The target is the acyl-coenzyme A thioesterase PaaI from an unclassified Lentisphaerota bacterium, possibly a single domain of that protein. Its sequence: MPVDYEAKKAFLNENDTFAKANGIRLEVLREGYAEAVLEANENSLNGLRTIQGGAIFTVADFAFAGGANSWGEKCIAMSAGIAFVRPGTGKVLRAVAKAVNKGRRSCLFDVEVFDEQTKLVAKVSFTGFFYEK

The binder is a nanobody, numbered sequentially rather than by an antibody scheme. Its starting sequence: DVQLQASGGGSVQAGGSLRLSCVASQNISKYNALGWYRQVPGSQRERVALILGLSIIYAGSVEGRFTISRDNAKNSIYLQMNNLKPEDSAVYYCRAAKYDDYWGQGTQVTVSS

This is the structural model for those sequences.
């Protein structure tokens, strides 16, 4: 059966309560591809009034989760490496996750996080593990 | 480095339409951000429409009236502007970006009452 990406997106957005509580949602989901948005609020900021590094990681992680679950198999992050390139300023960050490789039991994703000026804020590499059945 | 050539500006009465074109010297599929911006003298350049990844983002003032599109085969970015208003008058610049910004030379749009 083909994956219903709109239904999967809606399911993830409703059921990841941590992402939801932090103003993070998926906007695009396709095979091996996702985009997530963080709408920052006071709870998203660090002591320098820029978007907290954990919030940046979380929007990247949610985009990864969307993309990694786009094949109809349950997937969790196994490892992630993040490089913070630029402070997260403004109110909105967008994470773009793209599959680099999809194997039988694992996947590799590159995720890039952009600010409202489309400047790169962070770059994250994820590996995922397909654990169901 | 990509070079961008903007065209399609001109004078039009309020309520009219214009279509802006931007032709790139290189394959536009390598850029993660493609957009149109506008500037009136004495003001900062403002974002009008942006393609980022698969998402399209419009300024609130143009939503529903303007449509950005791309044609990868022609290395071109377009802005269809409908129901134009005098406040849309500006120089319009196209942009292509990944890590660096590349800008077109601008095309003047003038909307008269």
């Amino acid at each position: 059966m083909p994956v219903d990406y709109e239904a999967k997106k809606a399911f993830l957005n409703e059921n990841d309560t941590f992402a939801k509580a932090n103003g993070i949602r998926l906007e695009v989901l396709r095979e091996g591809y996702a985009e997530a948005v963080l709408e920052a609020n006071e709870n998203s900021l660090n002591g320098l009034r820029t978007i907290q590094g954990g919030a940046i990681f979380t929007v990247a992680d949610f985009a990864f989760a969307g993309g990694a679950n786009s094949w109809g198999e349950k997937c969790i992050a196994m490892s992630a490496g993040i490089a913070f390139v630029r402070p997260g300023t403004g109110k909105v960050l967008r994470a773009v996750a793209k599959a680099v490789n999809k194997g039988r039991r694992s996947c590799l994703f590159d995720v890039e996080v952009f600010d409202e000026q489309t400047k790169l804020v962070a770059k994250v590499s994820f590996t995922g593990f397909f654990y169901e059945k | 480095d990509v070079q961008l050539q903007a065209s399609g500006g001109g004078s039009v009465q309020a309520g009219g339409s214009l279509r802006l074109s931007c032709v790139a010297s290189q394959n536009i599929s390598k850029y993660n951000a493609l957009g149109w911006y506008r500037q009136v003298p004495g003001s900062q350049r403002e974002r009008v429409a942006l393609i980022l990844g698969l998402s399209i983002i419009y300024a609130g003032s143009v939503e529903g009236r303007f449509t950005i599109s791309r044609d990868n085969a022609k290395n071109s970015i377009y802005l269809q502007m409908n129901n134009l208003k005098p406040e849309d008058s500006a120089v319009y610049y196209c942009r292509a970006a990944k890590y660096d910004d590349y800008w077109g030379q601008g095309t003047q749009v003038t909307v008269s009452s």

The target's site spans strands bearing Tyr33, Glu35, Arg94, Val96 and Phe114, plus loops at Val85–Arg86 and Glu116–Leu120. All structures and binding outcomes here are computed, and none is measured. Each candidate carries replacements in the binder and is compared with the parent, the best design so far. The starting design has no reliable placement on the target.

What does p.Ile57Glu do in CDR2, where the isoleucine has no known partner?

Prediction: The candidate ranks lower. It also lacks a dependable position, so contacts cannot explain the drop.

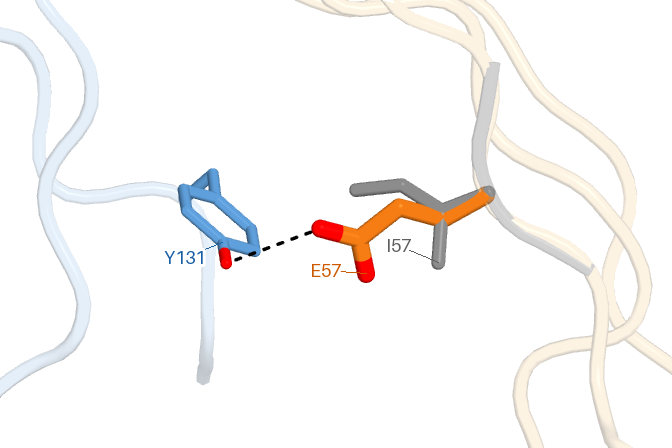
Replacement p.Ile57Glu near target Tyr131, with the old side chain gray, the new one orange and target residues blue. These views use one predicted model apiece and draw its polar contacts as dashes; a bond that most other predictions lack is treated as absent in the text.

How does p.Gly53Pro fare, at another CDR2 position without established contacts?

Prediction: It underperforms in silico and remains unplaced. Proline may restrict a backbone that glycine leaves flexible.

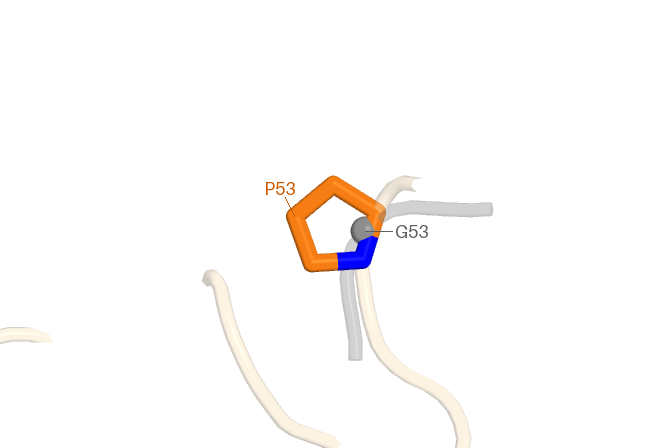
Replacement p.Gly53Pro, with no target residue close enough to draw.

What about p.Gly53Lys + p.Ser55Thr + p.Ile57Leu, at CDR2 positions with no settled partners?

Prediction: The ranking is essentially unchanged, and the parent stays. Binder Lys53 and Thr55 hydrogen-bond to target Glu14, while binder Leu57 rests against target Glu6 and Ala7. These contacts bring no evident advantage.

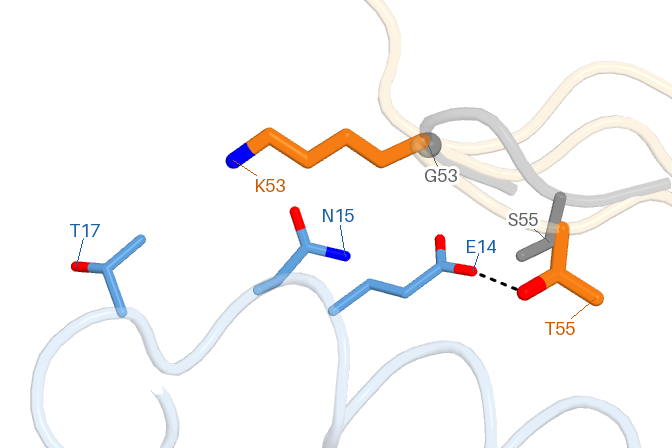
Replacements p.Ser55Thr and p.Gly53Lys beside target Glu14, Asn15 and Thr17.

What follows from p.Leu52Asn + p.Gly53Ser + p.Tyr99Arg, in CDR2 and CDR3, where contacts are undefined?

Prediction: Binding is less likely, by the model. No trustworthy arrangement emerges, and no single replacement can be blamed.

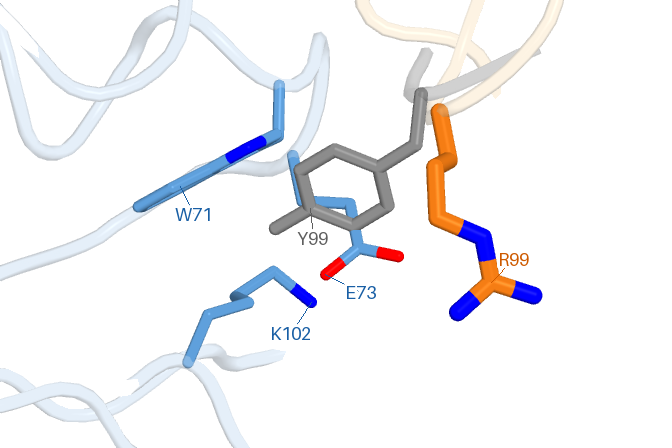
Replacement p.Tyr99Arg near target Trp71, Glu73 and Lys102.

How does p.Ser55Asn compare, given a CDR2 serine with no assigned partner?

Prediction: It ranks below the parent. Its placement is uncertain too, leaving the cause open.

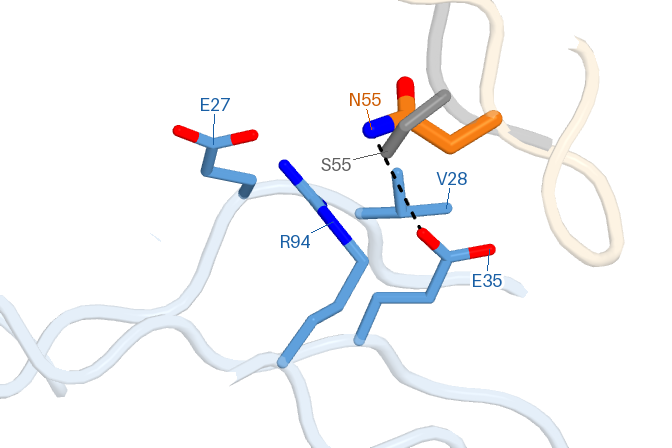
Replacement p.Ser55Asn near target Glu27, Val28, Glu35 and Arg94.

What happens with p.Leu54Thr, at a CDR2 leucine whose contacts are unresolved?

Prediction: The replacement is predicted to impair binding. Losing hydrophobic bulk may matter, but there is no reliable structure to show it.

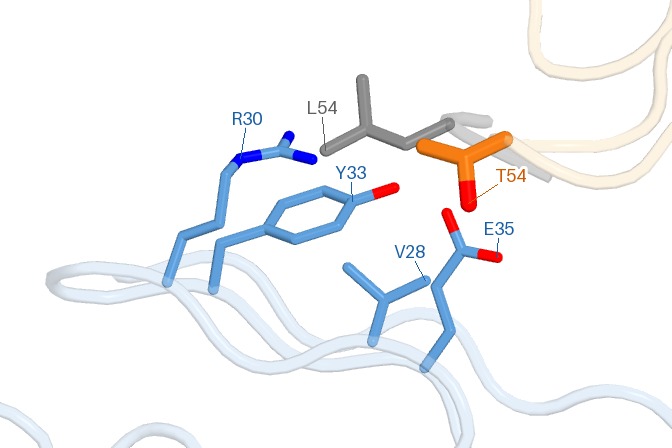
Replacement p.Leu54Thr near target Val28, Arg30, Tyr33 and Glu35.

What does p.Ala97Ser do in CDR3, where the alanine has no defined contact?

Prediction: This candidate ranks higher and becomes the parent. The binder now has a credible position, although its Ser97 only grazes target Thr118. The hydroxyl may suit that polar loop or help shape CDR3, but so light a contact does not fully explain the gain.

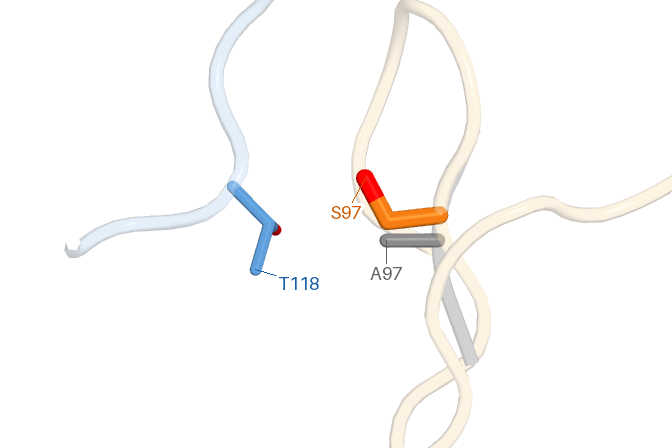
Replacement p.Ala97Ser beside target Thr118.

What of p.Arg95Leu, where the CDR3 arginine hydrogen-bonds to target Thr118 and the Gln117 backbone, near the like-charged Lys119?

Prediction: It ranks far lower, and the placement becomes unreliable. Leucine's side chain cannot form hydrogen bonds, which are probably worth more here than relief from charge repulsion.

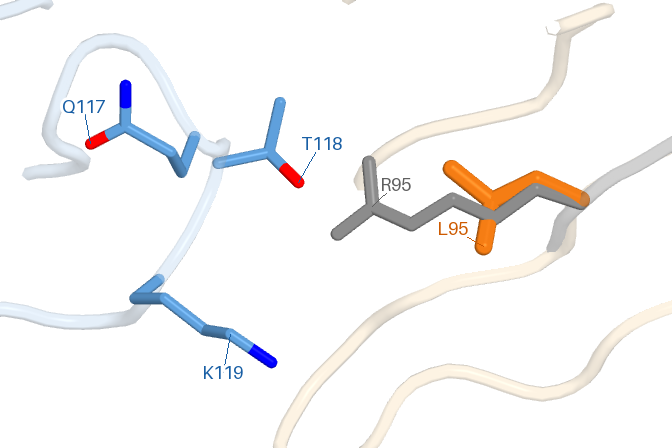
Replacement p.Arg95Leu overlaid on the parent's pose, beside target Gln117, Thr118 and Lys119.

How does p.Ser55Thr fare, when the serine hydrogen-bonds to target Glu35 and Arg94?

Prediction: The candidate underperforms badly in silico and has no dependable fit. Threonine keeps the hydroxyl, so its added methyl may be awkward in this parent's arrangement.

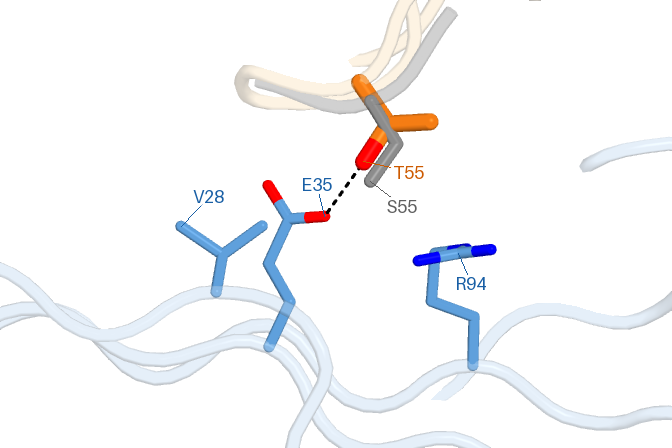
Replacement p.Ser55Thr near target Val28, Glu35 and Arg94.

What comes of p.Leu54Asp + p.Ser55Asn + p.Tyr99Arg? Binder Leu54 lies against target Val28 and Tyr33, with backbone hydrogen bonds to Tyr33 and Glu35. Binder Ser55 bonds to target Glu35 and Arg94, while binder Tyr99 bonds to target Glu112 and Lys123 and leans on Leu120.

Prediction: Binding is much less likely, by the model, and the binder cannot be placed with confidence. An aspartate near target Glu35 or an arginine near target Lys123 could be repelled, but the effects cannot be separated.

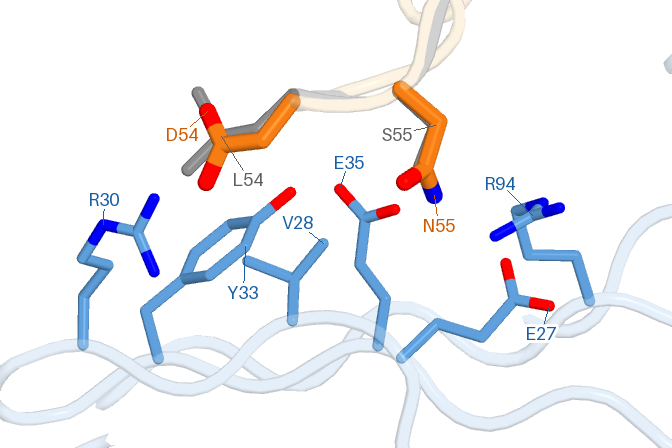
Replacements p.Leu54Asp and p.Ser55Asn overlaid on the parent's pose, near target Val28, Tyr33, Glu35 and Arg94.

What does p.Lys98Gly do, where the CDR3 lysine only brushes target Glu112, Phe114 and Thr118?

Prediction: It outperforms the parent by a wide margin in silico and takes its place. Binder Gly98 merely skims target Arg86 and Leu120, but CDR1 gains contacts. Binder Asn32 meets target Val96 and hydrogen-bonds to the target's own Lys98, and binder Ala33 moves from target Thr118 to Phe114. Binder Leu54 loses target Val28, and binder Ser55 loses target Arg94. Removing a long, little-used side chain probably lets CDR1 settle against the strands.

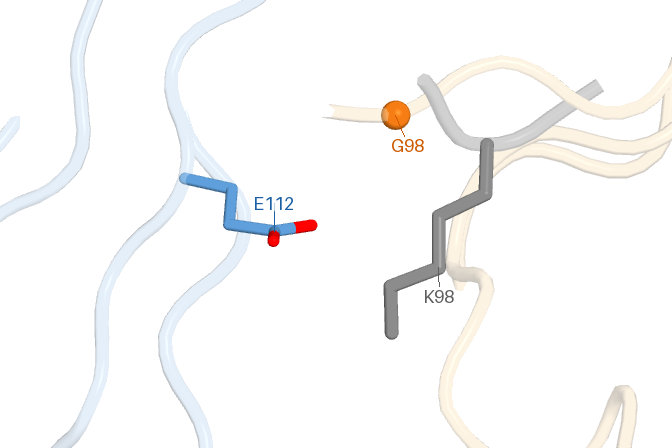
Replacement p.Lys98Gly near target Glu112.

How does p.Ser55Thr behave in this parent, whose serine hydrogen-bonds to target Glu35 through backbone and side chain?

Prediction: It ranks far lower, with no credible placement. As a lone replacement, the branched side chain again seems hard to accommodate.

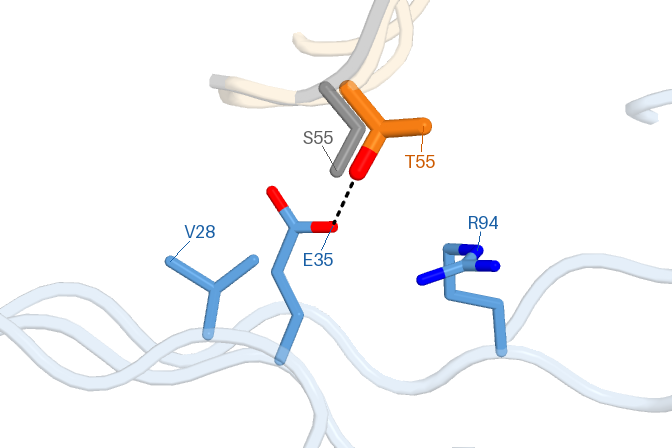
Replacement p.Ser55Thr with target Val28, Glu35 and Arg94.

What about p.Asp101Val, where the CDR3 aspartate forms a salt bridge with target Lys119?

Prediction: A large impairment of binding is predicted. Valine makes only glancing contact with target Arg86 and Lys119. Binder Arg95 trades packing against target Thr118 for a hydrogen bond, binder Arg47 loses its bond to that threonine, and binder Asn32 leaves target Val96. The charge pair probably anchors this edge of the interface.

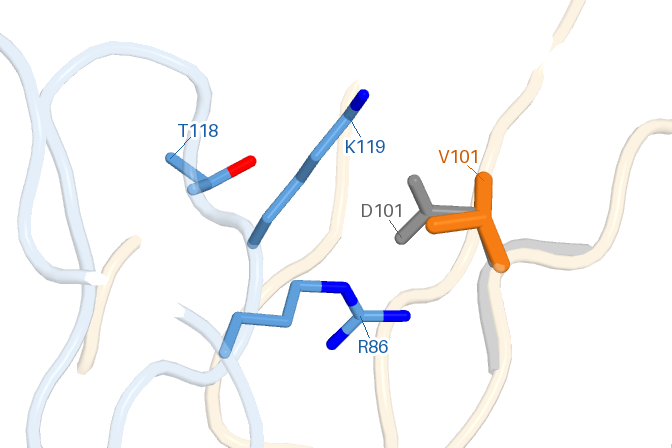
Replacement p.Asp101Val near target Arg86, Thr118 and Lys119.

What results from p.Leu50Tyr + p.Ser55Thr + p.Ile57Glu in CDR2? Binder Leu50 rests on target Thr118, binder Ser55 bonds to target Glu35, and binder Ile57 has no lasting contact.

Prediction: The combination is predicted to improve binding and becomes the parent. Binder Tyr50 still covers target Thr118, binder Thr55 hydrogen-bonds to target Glu35 and Arg94 and lies against the latter, and binder Glu57 stays free. Around target Thr118, binder Arg95 swaps packing for a hydrogen bond, Arg47 loses its bond and Ser97 its packing. Since p.Ser55Thr and p.Ile57Glu ranked lower singly in earlier parents, the gain probably depends on context. The tyrosine may seat CDR2 so that threonine fits, but no candidate isolates this.

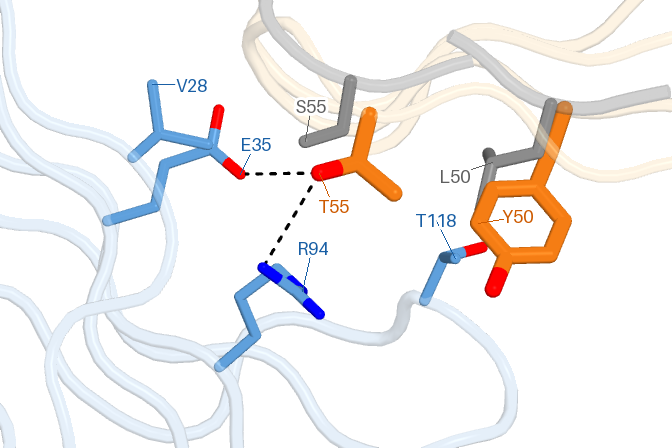
Replacements p.Ser55Thr and p.Leu50Tyr with target Val28, Glu35, Arg94 and Thr118.

How does p.Tyr50Arg compare, when the tyrosine sits against target Thr118?

Prediction: The candidate falls far below the parent. Binder Arg50 forms a salt bridge with target Asp4, outside the site, suggesting that the binder has shifted. Binder Thr55 loses target Arg94, and binder Arg95 its bond to target Thr118. An uncharged packing residue seems to suit this position better.

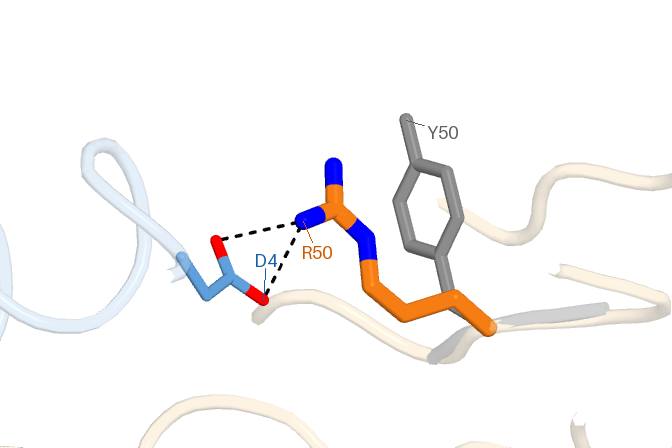
Replacement p.Tyr50Arg beside target Asp4, with the old binder overlaid on the new pose.

What does p.Leu54Gly do, where the leucine lies against target Tyr33 and its backbone hydrogen-bonds to Tyr33 and Glu35?

Prediction: It is far less likely to bind, by the model. Glycine keeps the backbone bond to target Glu35 but loses Tyr33, while binder Leu52 leaves target Val96 and binder Thr55 leaves target Arg94. Leucine's bulk probably steadies the whole loop, consistent with the earlier decline with threonine.

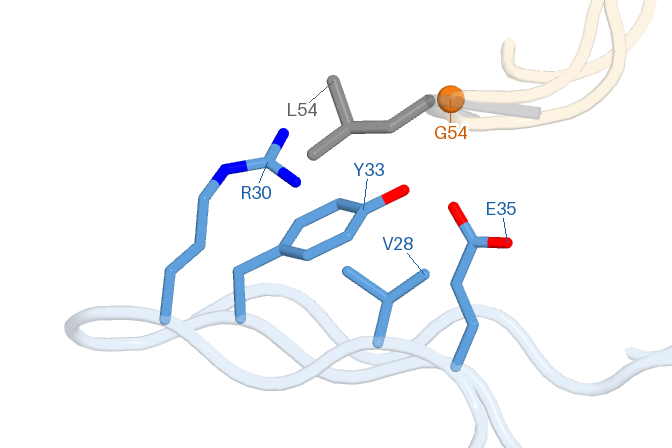
Replacement p.Leu54Gly near target Val28, Arg30, Tyr33 and Glu35.

The best design carries p.Leu50Tyr + p.Ser55Thr + p.Ile57Glu + p.Ala97Ser + p.Lys98Gly. It ranks far above the start, with a confidently modelled interface. Its sequence: DVQLQASGGGSVQAGGSLRLSCVASQNISKYNALGWYRQVPGSQRERVAYILGLTIEYAGSVEGRFTISRDNAKNSIYLQMNNLKPEDSAVYYCRASGYDDYWGQGTQVTVSS

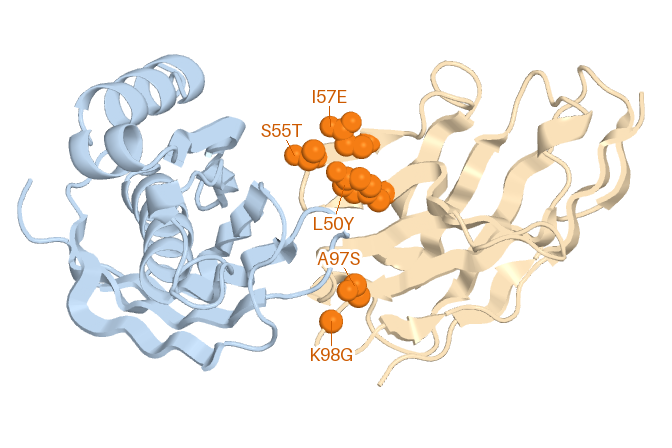
The final complex, with the target pale blue, the binder pale orange and side chains that differ from the start as orange spheres.

What does this target want from a binder?

On the strands, the predictions favor hydrophobic cover edged with hydrogen bonds. Binder Leu54 meets target Tyr33, and binder Leu52, Asn32 and Ala33 together cover target Val96 and Phe114, with Asn32 also bonding to target Lys98 and Glu112. A small hydroxyl side chain at binder position 55 reaches target Glu35 and Arg94, with threonine favored only alongside Tyr50 and Glu57.

At the loops, they favor mostly polar partners: binder Arg95 for target Gln117 and Thr118, Ser97 for the Thr118 backbone, framework Arg47 for the Glu116 backbone, and acidic Asp101 for Lys119. Binder Tyr50 rests on target Thr118, and binder Tyr99 on target Val85 and Lys123. Glycine is preferred over lysine at binder position 98.

The predictions argue against shrinking binder Leu54, placing arginine at position 50, exchanging Arg95 or Asp101 for hydrophobic residues, or introducing Thr55 on its own.